Designing an antibody Fv against a peptidyl-prolyl cis-trans isomerase

One histidine, on a strand of the target peptidyl-prolyl cis-trans isomerase, meets both chains of the starting antibody. All structures and binding changes here are computed, and none is confirmed by measurement.

Target sequence: MSTVKNGSSVKVHYRGTLNDGTEFDSSYERGETLDFQVGTGQMIPGFDSGVVGMTAGETKTITIEPEMGYGNVNPQAITEVAKTQFPDDFDFAIGATVHGQGPQGPIMAKILAENPDTIQLDFNHPLAGETLTFEVEMVEIS

Starting Fv: VH: QVQLQQSGPDVVRPGVSVKISCKGSGYTFGIVYMHWVKQSHAKSLEWIGVIDPLKGETKYNQKFKGKAAITVDKSSSTAYLELARLTSEDSAIYYCASTEWGSPSFYWGQGTSVTVSS VL: DIVLTQSPATLSVTPGDSVSLSCRASQTVLNVLHWYQQKSHESPRLLIKYASELESGIPSRFSGSGSGTDFTLSINSVETEDFGMYFCQQLLIEPFTFGAGTKLELK

The predicted pose of the binder on its target:
Amino acid sequence: MSTVKNGSSVKVHYRGTLNDGTEFDSSYERGETLDFQVGTGQMIPGFDSGVVGMTAGETKTITIEPEMGYGNVNPQAITEVAKTQFPDDFDFAIGATVHGQGPQGPIMAKILAENPDTIQLDFNHPLAGETLTFEVEMVEIS
Amino acid sequence: QVQLQQSGPDVVRPGVSVKISCKGSGYTFGIVYMHWVKQSHAKSLEWIGVIDPLKGETKYNQKFKGKAAITVDKSSSTAYLELARLTSEDSAIYYCASTEWGSPSFYWGQGTSVTVSS
Amino acid sequence: DIVLTQSPATLSVTPGDSVSLSCRASQTVLNVLHWYQQKSHESPRLLIKYASELESGIPSRFSGSGSGTDFTLSINSVETEDFGMYFCQQLLIEPFTFGAGTKLELK
């Protein structure tokens, strides 16, 4: 009986939900499996470790706390930026995405608020701070 | 690697609507945003808008509000661009393009030609 | 909206020539500017991201420079496969806008 180990190539179906019931992702909705190699960093840590030990045909519920998911909300990643760093006549729409290049690579942020002289930007991943619940079906182990 | 397959070319009469599809495959685990871009006959490119996959929220270039509607059908991994009340100015090639969180690099579909014939 | 102005509109060159293409933004876009190549009947192809970072798989004869409002795409020793349209795009903030393009053609 083959079981998932680090290094296994797997095909899974999954459904991901947040604590409020919001479905944030589903392979069933896309009609194709998620294919990846376990233990290579392709997936968030809690998903990657959570499939270890599964057998083909098994269904498992995996609950991932933020630390093993997309991380805790980092308050230091919510910052205020001067409006003068944006083009004149810029329409600051709440929820709009801004992009930049940081020392560690691409940076994306969402506009949370517009103040008289500043814009509040959130550089956290959209799922930071969320507990993620995955229902996972192991389709194939190679 | 994400691959985007768009619906075939459309020839339509003025005043009607057209709906263009963009089916994705090879998605990575994570948040993928779907954008639409118009390329007019004069070769200029215009960003139409984007749909946020988490909340289904759309953001539009103001120029296309009232003209364009972006939707997704998650069950088929298909995004749609609907164009209303077509005129000859809407004749163009329409691209879908996907981005991942943290990267503004677009993965482009092959384009869909829309021709509005008077 | 941030307007990107590309110049010249057309460059006629012989293979082996070195060229520079300009993109000027109406307001600062920091370094959040990408360069694309588009050949006839094809989708845009990313060449340079963040003003100067060469995309994987793109020949080293392509390079980008600039920041703020003034950007340059350089092609050292143009090859016949390089003929086509070149666009810049800013992605600092929505709406993401494009330049009108520079056509690179055989002299």
């Amino acid at each position: 009986m083959s079981t998932v180990k680090n290094g296994s190539s797997v095909k899974v179906h999954y459904r991901g939900t947040l604590n409020d019931g919001t479905e944030f992702d589903s392979s069933y909705e896309r009609g194709e499996t998620l294919d990846f190699q376990v233990g290579t960093g392709q997936m968030i840590p809690g998903f990657d470790s959570g499939v270890v030990g599964m057998t083909a045909g098994e269904t498992k519920t995996i609950t991932i706390e933020p630390e093993m998911g997309y991380g805790n909300v980092n308050p230091q990643a919510i910052t205020e930026v001067a409006k003068t760093q944006f083009p004149d006549d810029f329409d600051f729409a709440i929820g709009a995405t801004v992009h930049g290049q940081g020392p560690q690579g691409p940076i994306m942020a969402k506009i949370l608020a517009e103040n008289p002289d500043t814009i509040q930007l959130d550089f956290n991943h959209p799922l930071a701070g969320e507990t993620l619940t995955f229902e996972v079906e192991m389709v194939e182990i190679s | 690697q994400v691959q985007l397959q768009q619906s075939g070319p459309d020839v339509v009469r003025p005043g009607v609507s057209v709906k263009i599809s963009c089916k994705g495959s090879g998605y990575t685990f994570g948040i993928v945003y779907m954008h639409w871009v118009k390329q007019s006959h004069a070769k200029s490119l215009e960003w139409i808008g984007v749909i946020d996959p988490l909340k289904g929220e759309t953001k539009y270039n103001q120029k296309f509000k009232g003209k364009a509607a972006i939707t997704v059908d998650k069950s088929s991994s298909t995004a749609y661009l609907e164009l209303a009340r077509l005129t000859s100015e809407d004749s163009a090639i329409y691209y879908c393009a996907s981005t991942e969180w943290g990267s503004p690099s677009f993965y482009w579909g092959q384009g869909t030609s829309v021709t509005v014939s008077s | 909206d941030i307007v990107l102005t590309q110049s010249p509109a057309t460059l006629s060159v012989t293979p082996g020539d070195s060229v520079s293409l300009s993109c000027r933004a109406s307001q600062t876009v920091l370094n959040v500017l990408h360069w694309y190549q588009q050949k006839s009947h094809e989708s845009p192809r990313l060449l340079i991201k963040y003003a100067s970072e060469l995309e994987s798989g793109i020949p080293s004869r392509f390079s980008g420079s600039g920041s703020g409002t003034d950007f340059t795409l350089s092609i050292n020793s143009v090859e016949t496969e390089d003929f086509g349209m070149y666009f810049c795009q800013q992605l600092l903030i929505e709406p993401f806008t494009f330049g009108a393009g520079t056509k690179l053609e055989l002299k």

HC and LC mark the binder's heavy and light chains, and residues without either label belong to the target. Numbering is sequential along each chain. Each variant is built on and compared with the running best, initially the starting Fv.

1. HC Y33, in CDR-H1, only grazes P126. If you tried HC Y33E, what would you anticipate for binding? A predicted decline, so the mutation is dropped. The variant has no reliable pose, and so faint an original contact does not explain why.

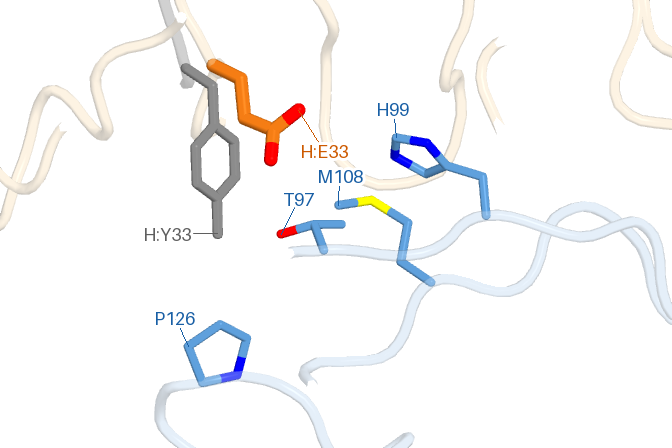
HC Y33E, overlaid on the earlier design's pose, near T97, H99, M108 and P126, with the old side chain gray, the new one orange and target residues blue. The close-ups each come from a single predicted structure, whose polar contacts are dashed; the text counts only contacts that most of the models share.

2. HC P104 in CDR-H3 rests against H99, and LC L91 in CDR-L3 makes a backbone hydrogen bond to it. What would you expect from HC P104E with LC L91K? Expect weaker binding, so neither is kept. The glutamate hydrogen-bonds to H99 and touches P106, but the lysine barely reaches H99. Losing the LC hydrogen bond or the proline's rigidity may outweigh the gains.

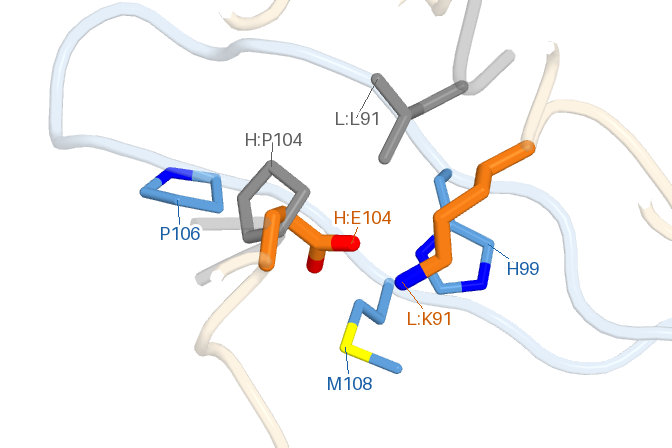
HC P104E and LC L91K with H99, P106 and M108.

3. LC E94, in CDR-L3, brushes A96 and T97. Can you predict the effect of LC E94L on complex formation? It is predicted to be strongly disfavoured, and the glutamate stays. No dependable pose emerges. The position may be partly exposed to water and better suited to a polar side chain.

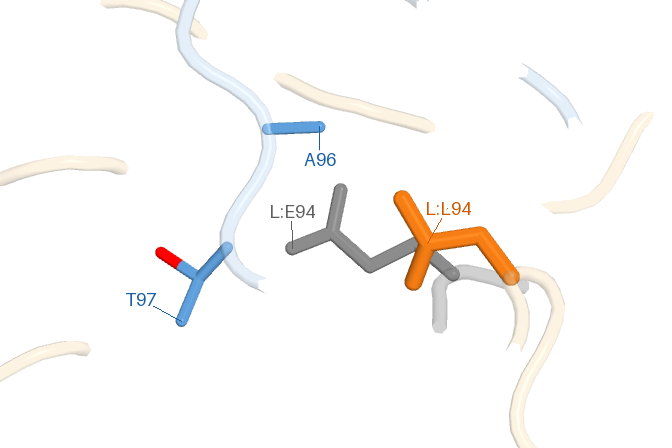
LC E94L beside A96 and T97.

4. HC I31 lies against H125, P126 and L127, HC W101 against M108 and N124 through P126, and LC Y50 against P106. What would you anticipate from HC I31S, HC W101F and LC Y50F together? A steep predicted decline, and all are discarded. The complex cannot be placed with confidence. Shrinking both HC side chains plausibly uncovers the loop around P126, though no mutation is tested alone.

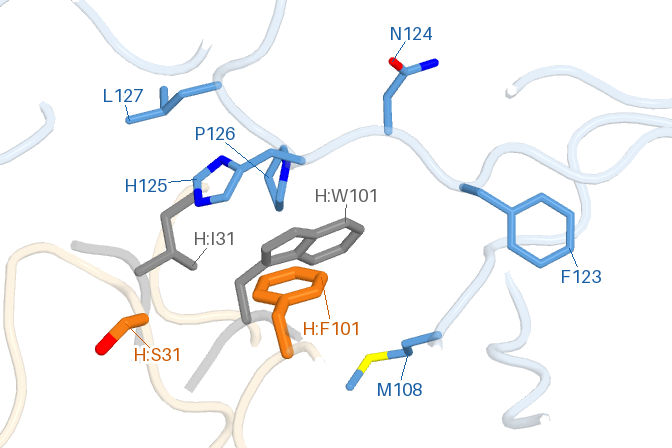
HC W101F and HC I31S with M108 and the stretch from F123 to L127.

5. HC G102, in CDR-H3, lightly touches P106 and M108. What would you expect if HC G102S were applied? Expect weaker binding, so the glycine remains. Serine retains only a faint touch on P106. The loop may need glycine's backbone freedom, and the hydroxyl finds no target partner to compensate.

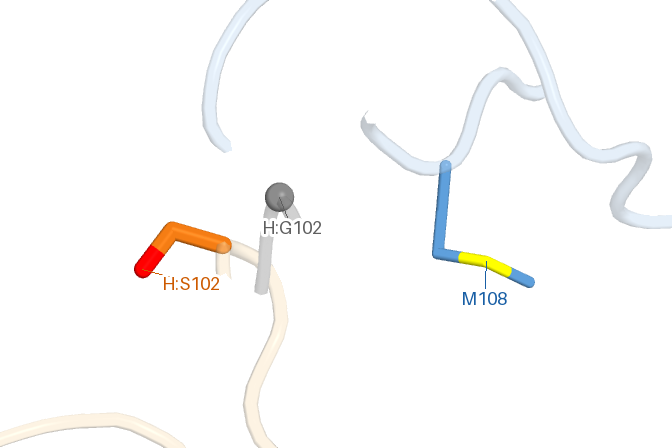
HC G102S near M108.

6. HC E57 in CDR-H2 has no steady contact, LC Q27 in CDR-L1 touches P87 and hydrogen-bonds to the D88 backbone, and LC I93 in CDR-L3 meets F90 and V98. How would HC E57F, LC Q27H and LC I93Y affect complex formation? It is predicted to be favoured, making this the running best. The histidine lies against F86 and P87. The tyrosine covers both of those and F90, and hydrogen-bonds to the Q85 backbone, while the phenylalanine finds no steady partner. Rings probably suit this aromatic, proline-bearing patch, though credit cannot be divided.

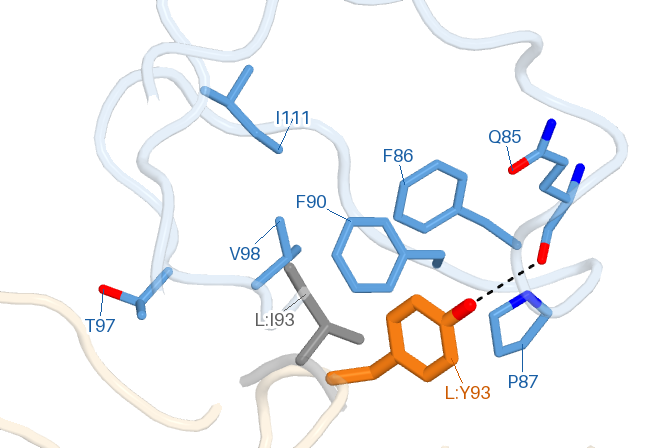
LC I93Y among Q85, F86, P87, F90, T97, V98 and I111.

7. HC W101 now spans M108, A109, K110, H125 and P126, while LC Y50 in CDR-L2 still meets P106. If you tried HC W101D with LC Y50M, what would you anticipate? A large predicted decline, so neither is retained. No trustworthy pose results. A small, charged aspartate probably cannot replace the broad indole surface, and removing the LC ring may add to the cost.

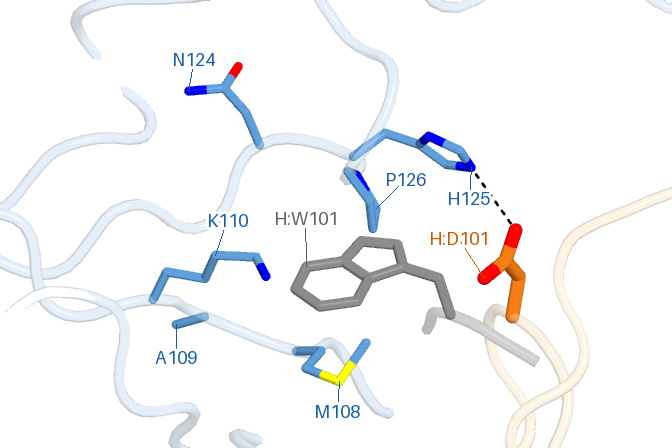
HC W101D with M108, A109, K110, N124, H125 and P126.

8. HC E100 and HC G102 graze M108, and LC V32 grazes H99. What would you expect from HC E100D, HC G102S and LC V32P? Expect weaker binding, leaving the running best unchanged. The aspartate still skims M108, but the serine and proline have no steady contacts. HC G102S is already unfavourable alone, and proline may also distort CDR-L1.

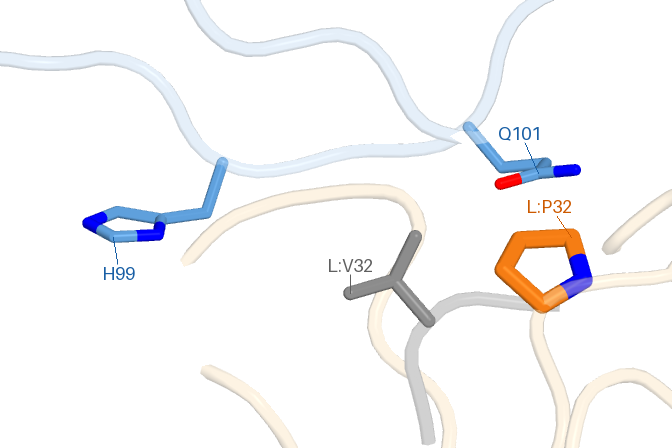
LC V32P near H99 and Q101.

9. HC K59 in CDR-H2 touches A96, and LC L92 sits against H99, their backbones hydrogen-bonded. LC E94 now contacts A96 and T97, bonding to the latter's backbone. How would HC K59R, LC L92I and LC E94S affect complex formation? It is predicted to be essentially unaffected, and the set is not adopted. Arginine adds a hydrogen bond to the D91 backbone, isoleucine preserves the H99 contacts, and serine only brushes F90. One bond gained may offset one lost.

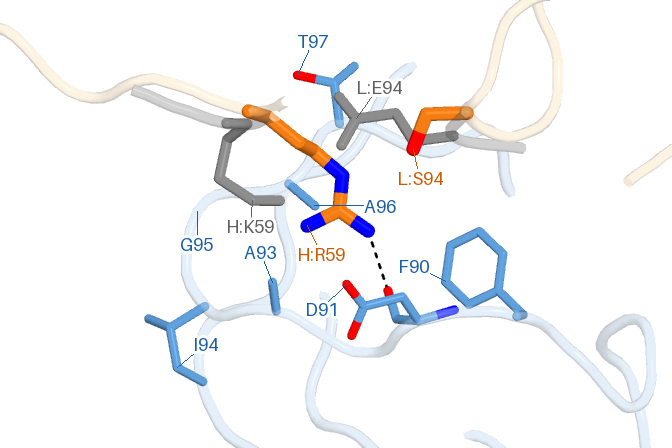
HC K59R and LC E94S with F90, D91 and the stretch from A93 to T97.

10. HC Y27 in CDR-H1 leans on R30, HC P104 rests on H99, and LC V32 skims H99. What would you anticipate from HC Y27D, HC P104T and LC V32N? A sharp predicted decline, so all are dropped. The pose becomes uncertain. Although aspartate could in principle pair with R30, swapping three largely nonpolar side chains for polar ones may sacrifice too much packing.

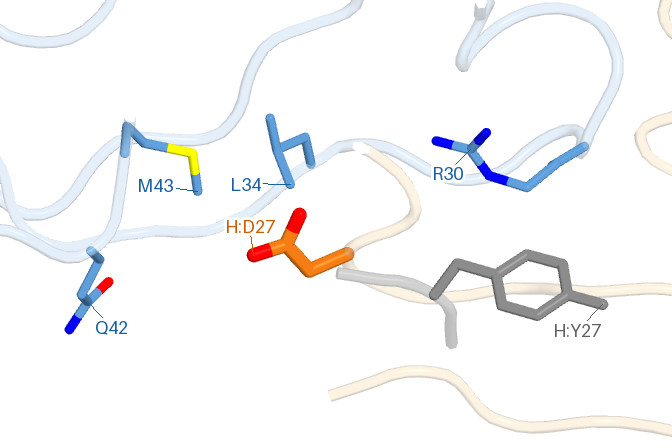
HC Y27D with R30, L34, Q42 and M43.

11. HC Y33 grazes K110 and P126, LC H27 lies against F86 and P87, and LC Y50 meets P106. What would you expect from HC Y33E, LC H27W and LC Y50F? Expect stronger binding, and all three join the running best. The glutamate forms a salt bridge with K110 and a hydrogen bond to T97. Both new rings keep their predecessors' partners, and HC P104 gains P106 and M108. Since HC Y33E alone fares worse in variant 1, its value seems to depend on the surrounding design.

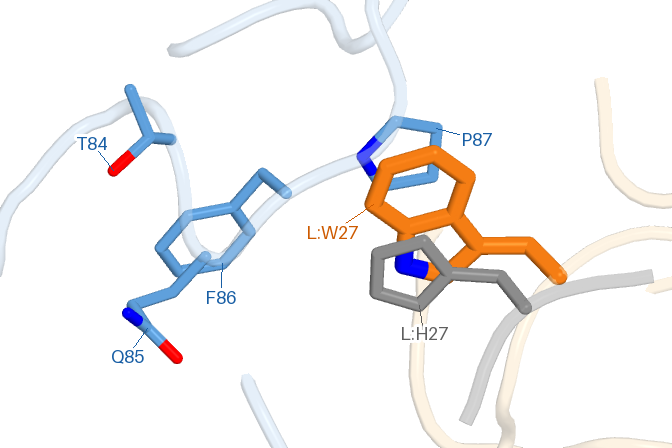
LC H27W beside T84, Q85, F86 and P87.

12. LC L92 now only skims V98, H99 and G100, and LC E94 skims F90, A96 and T97. How would LC L92M with LC E94Q affect complex formation? It is predicted to be favoured, and both carry forward. Methionine settles against G100, while glutamine stays in light contact with F90 and T97. A flexible, unbranched chain may fit better over the strand's glycine, and glutamine sheds a charge while remaining polar. Either could be responsible.

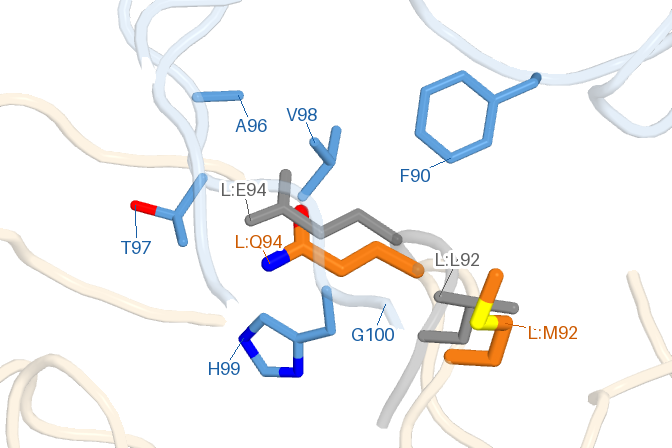
LC L92M and LC E94Q with F90 and the stretch from A96 to G100.

13. LC M92 rests on G100. If you tried LC M92Y, what would you anticipate? A predicted decline, so methionine stays. Tyrosine lies against H99 and gives up G100, suggesting that a rigid ring fits this spot less well than a pliable chain.

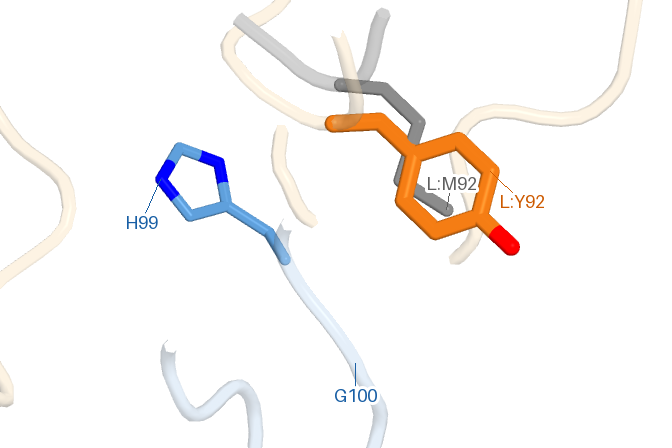
LC M92Y with H99 and G100.

14. HC F29, in CDR-H1, fills a pocket of Y14, L34, M43, I44, F47 and F134 and makes a backbone hydrogen bond to D25. HC E100 grazes M108. What would you expect from HC F29I with HC E100D? Expect weaker binding, so neither is kept. Isoleucine loses M43, I44 and the D25 bond, whereas aspartate grazes M108 as before. An underfilled pocket is the likely cause, although HC E100D may contribute.

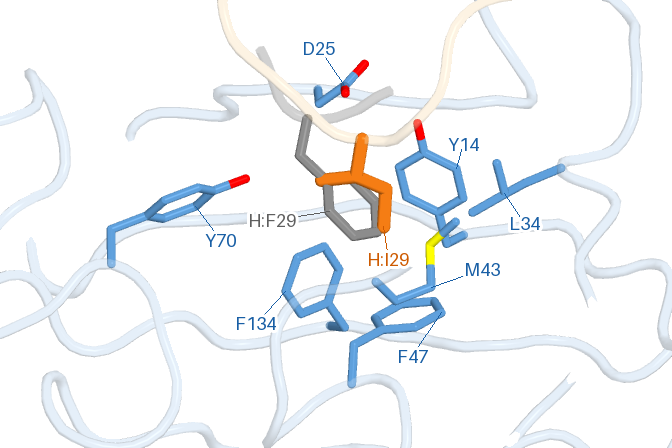
HC F29I among Y14, D25, L34, M43, F47, Y70 and F134.

15. HC G30, next along CDR-H1, has no steady target contact. Can you predict the effect of HC G30V on complex formation? It is predicted to be favoured, and this becomes the running best. Valine nestles against L127, probably supplying nonpolar surface that glycine lacks. The interface also shifts: HC E33 trades its K110 salt bridge and T97 hydrogen bond for a hydrogen bond to H99 and packing against T97, and HC K23 bonds to the E29 backbone.

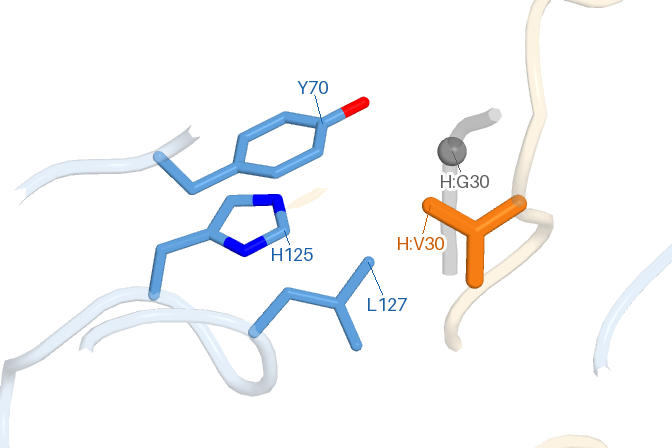
HC G30V with Y70, H125 and L127.

16. HC E33 touches T97 and M108 and hydrogen-bonds to H99. HC P104 covers H99, P106 and M108, and LC L91 makes a backbone hydrogen bond to H99. What would you anticipate from HC E33I, HC P104E and LC L91F? A large predicted decline, and none is adopted. Isoleucine barely reaches T97, and the new glutamate bonds to H99 but lacks the proline's packing. Phenylalanine keeps the backbone bond and adds contact with H99. Lost coverage of P106 and M108 may matter most, though HC G26 and HC Y27 also lose their hold on E32 and R30.

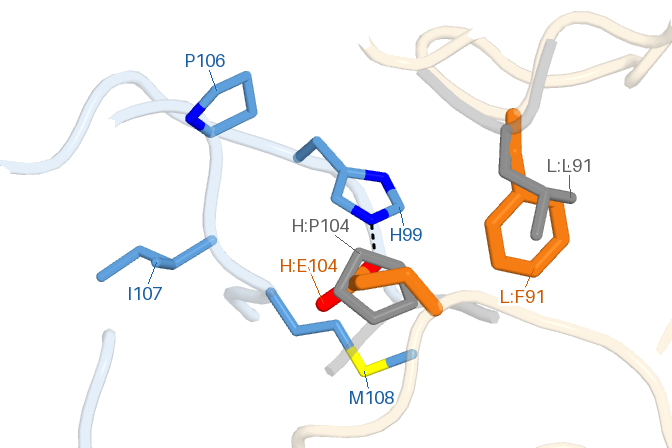
HC P104E and LC L91F with H99, P106, I107 and M108.

The best design overall is variant 15, predicted to bind far better than the start, with a confidently modelled interface. It carries HC G30V, HC Y33E, HC E57F, LC Q27W, LC Y50F, LC L92M, LC I93Y and LC E94Q.

Final Fv: VH: QVQLQQSGPDVVRPGVSVKISCKGSGYTFVIVEMHWVKQSHAKSLEWIGVIDPLKGFTKYNQKFKGKAAITVDKSSSTAYLELARLTSEDSAIYYCASTEWGSPSFYWGQGTSVTVSS VL: DIVLTQSPATLSVTPGDSVSLSCRASWTVLNVLHWYQQKSHESPRLLIKFASELESGIPSRFSGSGSGTDFTLSINSVETEDFGMYFCQQLMYQPFTFGAGTKLELK

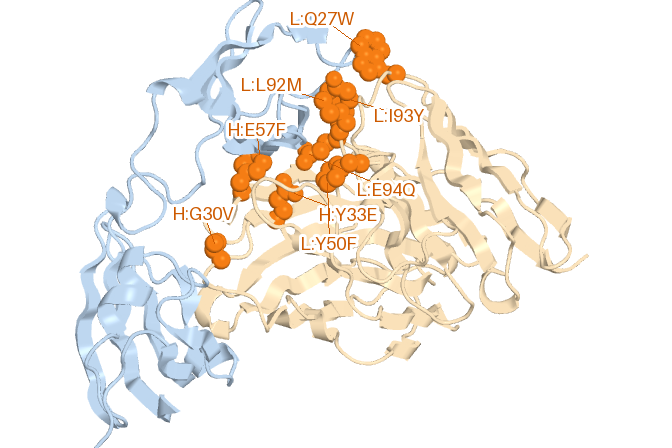
The whole final complex, with the target pale blue, the binder pale orange and side chains that differ from the start as orange spheres.

The predictions favor large aromatics at the main anchors: HC F29 in the pocket lined by Y14 and F134, HC W101 between M108 and P126, and LC W27 and LC Y93 over F86 and P87. Further rings meet R30 through HC Y27 and P106 through LC F50. Nonpolar HC V30 suits L127, and flexible LC M92 suits G100. Around H99, the favored arrangement combines packing from HC P104 and LC F96 with hydrogen bonds from the LC L91 backbone and HC E33, whose benefit depends on context. HC D52 supplies a salt bridge to K110.

The predictions argue against serine in place of HC G102, tyrosine in place of LC M92, and leucine in place of polar LC Q94. They also discourage shrinking the aromatic anchors or making HC P104 polar, though that evidence comes only from combined mutations.